Designing a minibinder against a plasmid stabilization protein

The target is a plasmid stabilization protein from Planctomycetota, possibly just one domain of it. Its site combines a helical surface with neighboring loops and a strand.

Target sequence: MATVNRSARAQQDLEAILDYLDAQNPETVDRFALKFDQMCNLYAAHPHIGASAEAYATNLRHFTVWNYAIFYRPIPEGIEIIRIIHGARDLPNLFE

Starting 71-residue binder: MTKEELIAVLKIVVEWAKEDGVKFDNVKEAFNYLKKEVNEQTGEEVSDEEFYEIFKDVIPEEFFFSEEEEQ

The two are predicted to dock like this:
Amino acid sequence: MATVNRSARAQQDLEAILDYLDAQNPETVDRFALKFDQMCNLYAAHPHIGASAEAYATNLRHFTVWNYAIFYRPIPEGIEIIRIIHGARDLPNLFE
Amino acid sequence: MTKEELIAVLKIVVEWAKEDGVKFDNVKEAFNYLKKEVNEQTGEEVSDEEFYEIFKDVIPEEFFFSEEEEQ
Repeated sequence: MATVNRSARAQQDLEAILDYLDAQNPETVDRFALKFDQMCNLYAAHPHIGASAEAYATNLRHFTVWNYAIFYRPIPEGIEIIRIIHGARDLPNLFE
Repeated sequence: MTKEELIAVLKIVVEWAKEDGVKFDNVKEAFNYLKKEVNEQTGEEVSDEEFYEIFKDVIPEEFFFSEEEEQ
């Protein structure tokens, strides 16, 4: 099984998202978490298939779950999630 | 990106649609929906011909309306 690590900032991003979803509809929390885990495991097994995000930072890639962009870098055993960001309005500013 | 990697992404997207109870009126709607999802997840622009090659082997019949009363 490939490894999925999360940076401290990505962990904070995830917790904020789960809190937001719980406030909207608690059932969505479980559905998001399941899809998030499935995609993380897929990309950990195939670290280079995510869309390039090198416009923002070196070796950065991303995939999406619902309206969230999940930014990660490949690591030898899988991936490390760097940020989890809702929507696309301010993506260029988040890394500059 | 290899064809095998595209198939892996497609299988996950198909699994999500199955779990959510997604149904399509016909194969073309399923094709277009799934191709869009795969392209978004990989940043690829897979041709209709290339996508059909992986799509035909993965698509479950349960995406389409059918009688299941025998179960």

The target's helical surface runs from the basic R31 and K35, past Q38, to the hydrophobic M39, L42 and Y43. Loops supply H46, I49, G50, A51 and W66, and the strand supplies H62, F63 and T64. The binder lays its first helix along this surface, while Q41 on its second helix reaches the strand.

All structures and outcomes here are computed predictions, with no measured affinities behind them. Each variant is made from the baseline, the best design so far, and compared with it. Substitutions always refer to the binder.

With M1A and E19D together, computed binding goes up. Binder E19 has no steady partner, whereas the shorter D19 forms a salt bridge with target K35, and binder D20 gains one with target R31. At the binder's N-terminus, alanine only grazes target I49, where methionine packs. Better charge pairing plausibly outweighs the lost packing, though neither substitution is tested alone. Both enter the baseline.

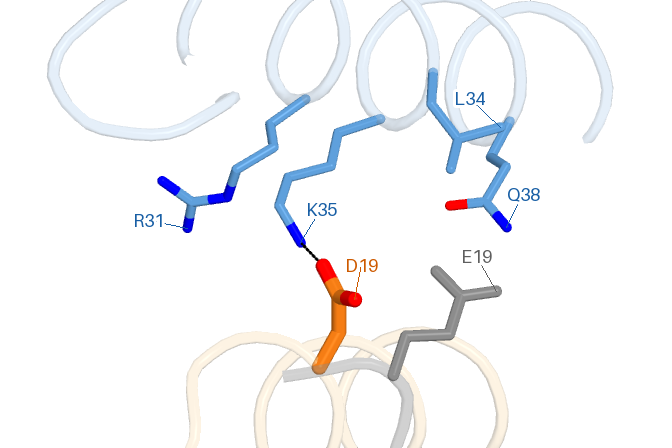
E19D near target R31, K35 and Q38, with the old side chain in gray, the new one in orange and the target's residues in blue. The close-ups each come from a single predicted structure, whose polar contacts are dashed; some don't hold up in repeat predictions, and the text doesn't count them.

The pair I12E and D20W makes a far poorer predicted binder. In the baseline, I12 rests on target M39 and L42, and D20 pairs with target R31 and K35. The variant has no reliable pose, so its contacts cannot be read. Either putting a charge on a hydrophobic patch or removing an acid from a basic one could be responsible.

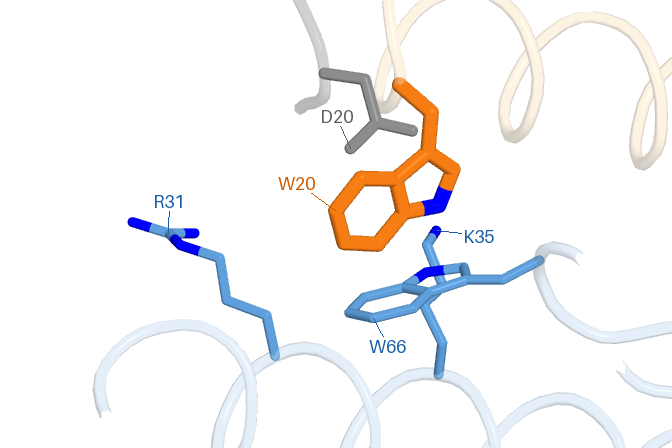
D20W beside target R31, K35 and W66.

Predicted affinity falls sharply with A8N and V9R, and the binder can no longer be placed with confidence. Baseline V9 packs against target L42, which A8 just brushes. Asparagine and arginine both bring polar groups that are costly to take out of water, a likely mismatch for a leucine surface.

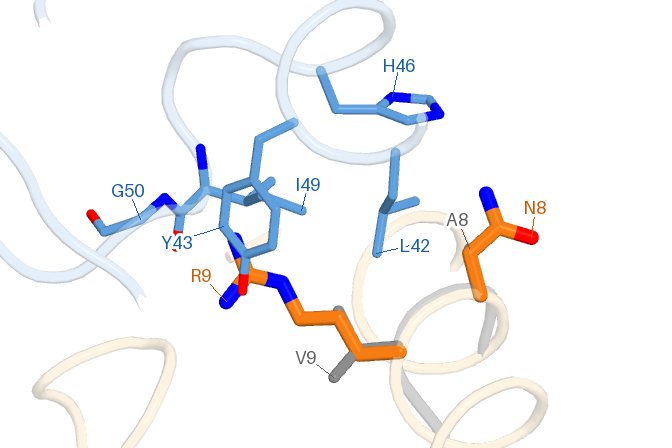
V9R and A8N, laid onto the baseline pose, near target L42, Y43, H46 and I49.

Q41G is predicted to destabilize the complex severely, leaving no dependable pose. Binder Q41 lies against target M39 and T64, hydrogen bonds to both the side chain and backbone of T64, and uses its own backbone to bond to target Y43. Glycine removes the whole side chain and may also loosen the second helix. As a lone substitution, it marks Q41 as a likely anchor.

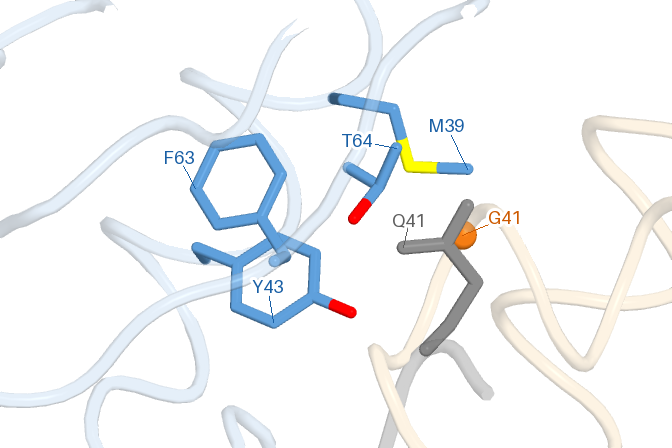
Q41G among target M39, Y43, F63 and T64.

Combining E5D with V9F sends computed binding far down. Baseline E5 hydrogen bonds to target H46 and lies against H46 and I49, while V9 meets target L42. The variant's placement is too uncertain to show what replaces these contacts. Aspartate has less reach, and a rigid phenyl ring may crowd the space that valine fills.

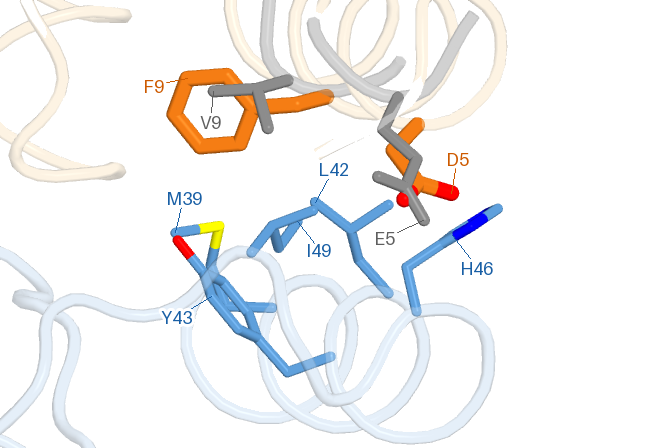
E5D and V9F with target M39, L42, H46 and I49.

The variant carrying D20E and T42L is inferior by the score. Binder D20 bridges to both R31 and K35 of the target, but the longer E20 keeps only R31. Binder L42 packs against target I49, where threonine only skims the I49 to A51 loop. The added packing may not repay the lost salt bridge.

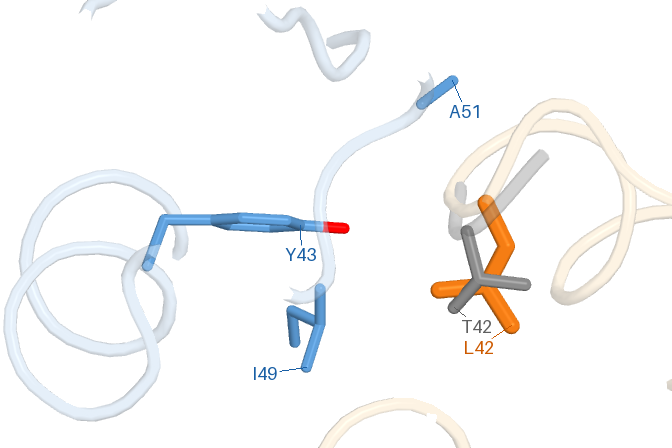
T42L next to target Y43, I49 and A51.

With G43A, predicted affinity falls. This binder loop glycine makes only light contact with target A51. Alanine adds a hydrogen bond between its backbone and that of target I49, and binder T42 settles against I49 too. These gains do not explain the outcome; perhaps the loop prefers a conformation that is easier for glycine.

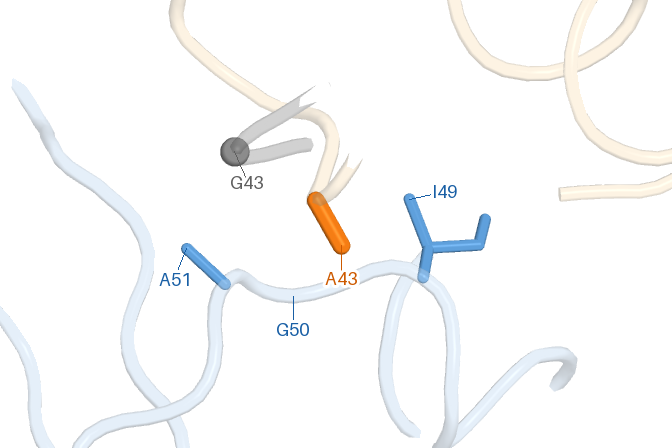
G43A facing target I49, G50 and A51.

Together, W16V and T42V are far inferior by the score and yield no trustworthy pose. Binder W16 covers target K35, M39 and V65 and hydrogen bonds to Q38, while binder T42 has only glancing contacts. Valine offers neither a ring nor a polar side-chain group, making position 16 the likelier cause, though the pair cannot establish that.

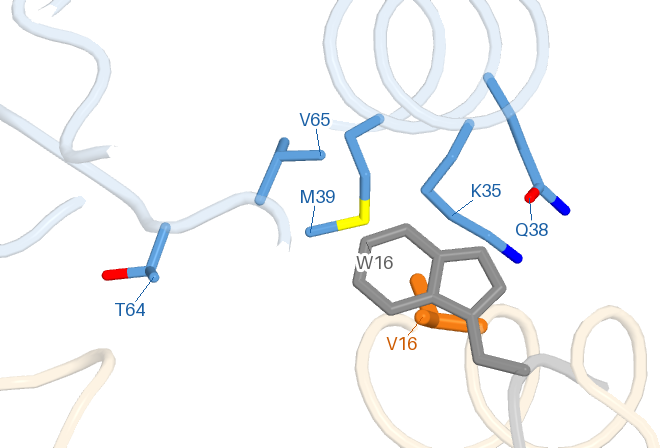
W16V with target K35, Q38, M39 and V65.

Computed binding goes down steeply for A8L with D19R, and the pose becomes uncertain. Arginine replaces the acid that pairs with target K35, so attraction may turn to repulsion. Leucine suits target L42 chemically, but could be too bulky where the binder's alanine only just reaches it.

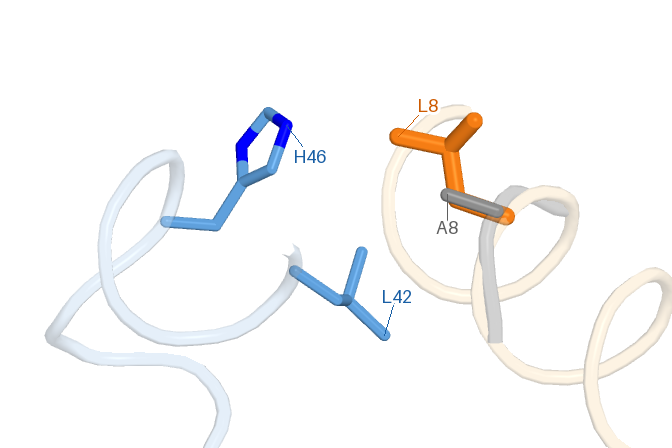
A8L near target L42 and H46.

E5N gives a poorer predicted binder. Like glutamate, asparagine hydrogen bonds to target H46 and packs against H46 and I49. Farther along the helix, however, binder E15 loses its hydrogen bond to target Q38. The shorter, neutral side chain may shift the helix a little.

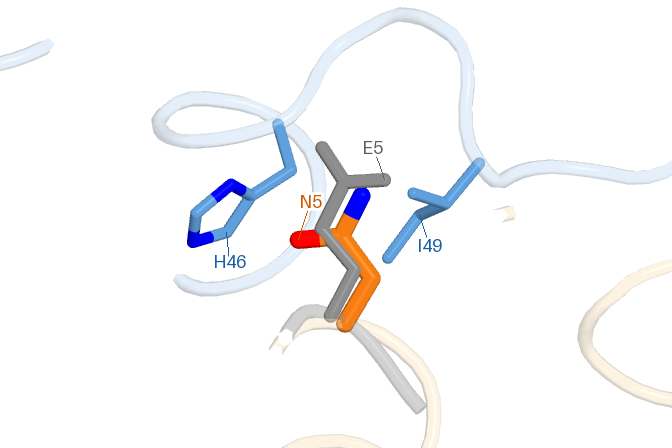
E5N beside target H46 and I49.

E5L and Q41N in combination are predicted to destabilize the complex. Binder L5 packs against target L42 and I49 but gives up H46, and binder E15 again loses target Q38. Binder N41 still contacts target M39 and bonds to Y43 and the T64 backbone, yet loses the packing on T64 and the bond to its side chain. Both positions surrender a polar contact, and either could account for the decline.

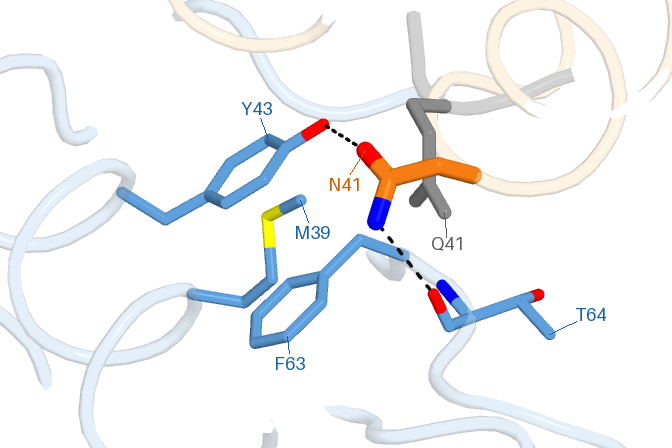
Q41N among target M39, Y43, F63 and T64.

For A8Q with D20S, predicted affinity falls a long way, and no convincing pose emerges. Serine cannot reproduce the salt bridges from binder D20 to target R31 and K35, and glutamine brings a larger, polar group toward target L42. Both positions have changed in earlier unfavorable pairs, but neither has been isolated.

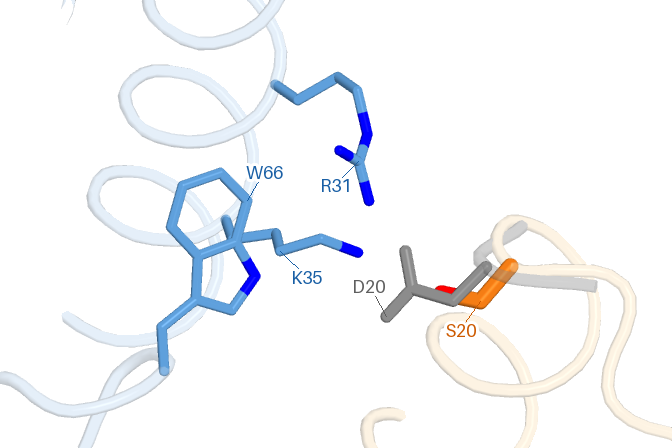
D20S, laid onto the baseline pose, near target R31, K35 and W66.

V9L is superior by the score. Valine packs against target L42, while leucine reaches M39 as well, and binder I12 gains contact with target Q38. A modestly longer, flexible hydrocarbon seems to fill this space well, in a way that charged arginine or rigid phenylalanine may not. L9 joins the baseline.

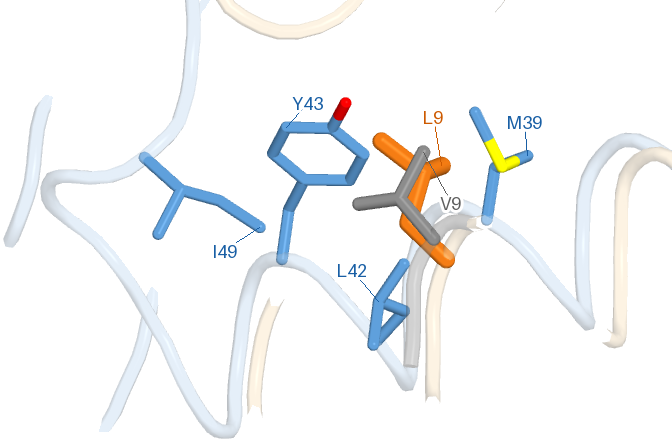
V9L with target M39, L42, Y43 and I49.

Computed binding goes down with E5M. Methionine preserves the packing against target H46 and I49 but loses the hydrogen bond to H46. Since its length is similar to glutamate's, the result suggests that the carboxylate itself contributes.

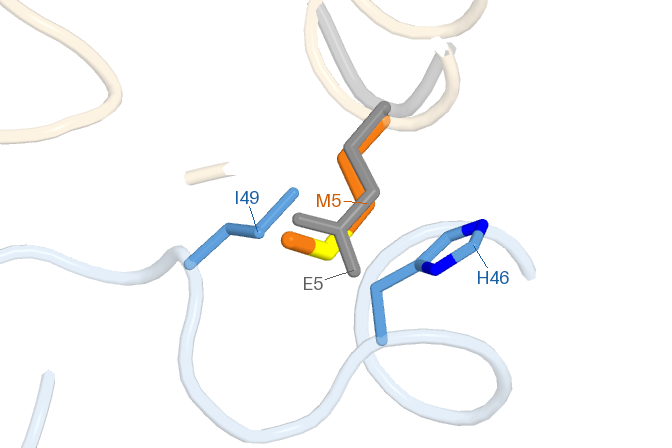
E5M beside target H46 and I49.

On its own, E5D is a poorer predicted binder. Aspartate keeps the charge, the hydrogen bond to target H46 and the packing against H46 and I49, so the contacts offer no explanation. Glutamate may simply have the better reach, or favor the helix more. The loss is milder than with E5D and V9F together, which casts suspicion on phenylalanine, although the baselines differ.

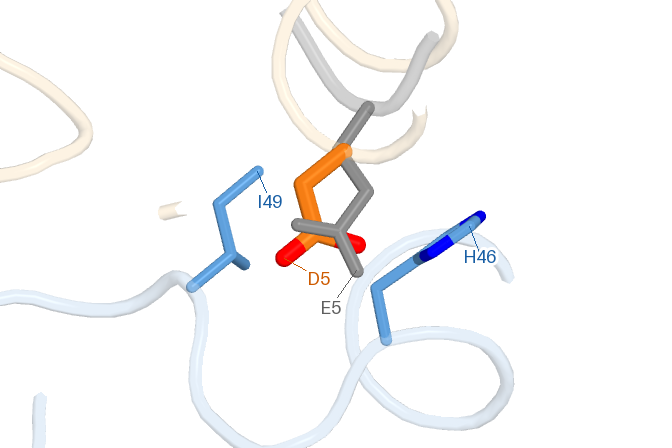
E5D beside target H46 and I49.

Predicted affinity falls with W16Y. Tyrosine keeps tryptophan's packing on target K35 and M39 and its hydrogen bond to Q38, and adds packing on Q38 and a bond to the K35 backbone. However, it loses target V65, and binder D19 loses its salt bridge to K35. The new contacts may come at the expense of charge pairing nearby.

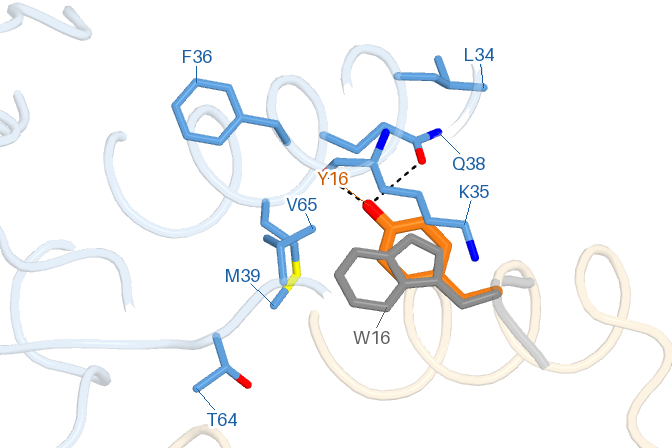
W16Y among target K35, Q38, M39 and V65.

W16H is predicted to stabilize the complex greatly. Histidine also loses target V65, but keeps the packing on K35 and M39 and the hydrogen bond to Q38. Binder D19 gains a salt bridge with target R31 and binder D20 a hydrogen bond to target W66, while binder I12 slips off target Q38. The compact polar ring apparently does tryptophan's main job while letting the neighboring acids engage more fully. H16 is carried forward.

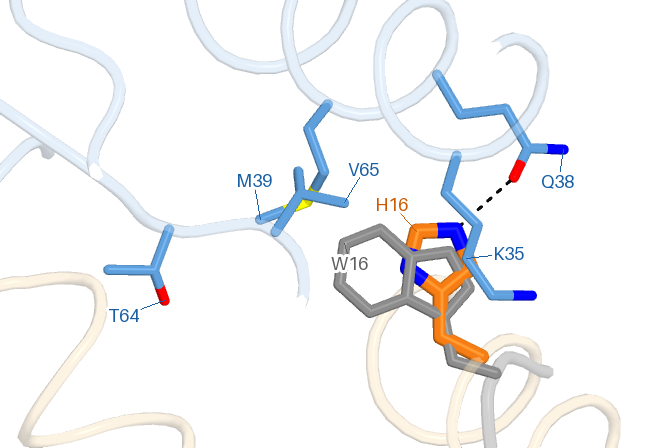
W16H among target K35, Q38, M39 and V65.

The best design overall carries M1A, V9L, W16H and E19D. It is a far better predicted binder than the starting design, and its interface is modelled with confidence.

Final binder sequence: ATKEELIALLKIVVEHAKDDGVKFDNVKEAFNYLKKEVNEQTGEEVSDEEFYEIFKDVIPEEFFFSEEEEQ

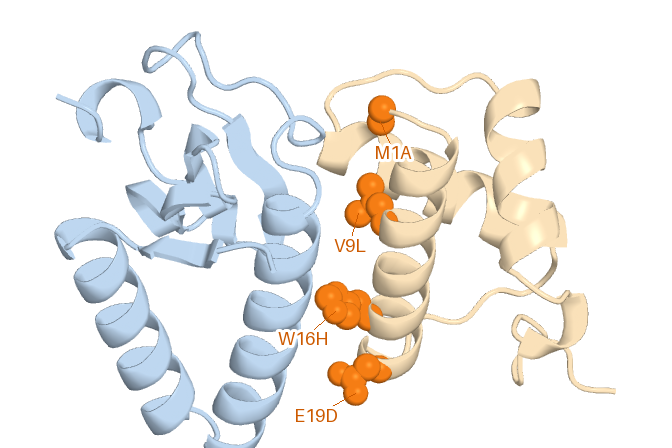
The whole final complex, with the target in pale blue, the binder in pale orange and the side chains that differ from the start as orange spheres.

The predictions favor a first helix whose chemistry follows the target surface. Glutamate at binder position 5 suits target H46 and I49. Leucine at 9 and isoleucine at 12 cover the hydrophobic patch of target M39 and L42. Histidine at 16 packs against target K35 and M39 and, like binder E15, hydrogen bonds to target Q38. Aspartates at 19 and 20 pair with target R31 and K35, and glutamine at 41 ties the second helix to target Y43 and T64.

The predictions disfavor shortening or neutralizing binder E5, stripping the side chain from Q41, tyrosine at 16 and alanine in place of G43. Less certainly, because the evidence comes from paired substitutions, they advise against enlarging A8, placing charge at 9 or 12, phenylalanine at 9, valine at 16, and removing either aspartate. Extra contacts alone do not ensure better computed binding; the favored side chains fit their own spot while preserving the polar contacts around them.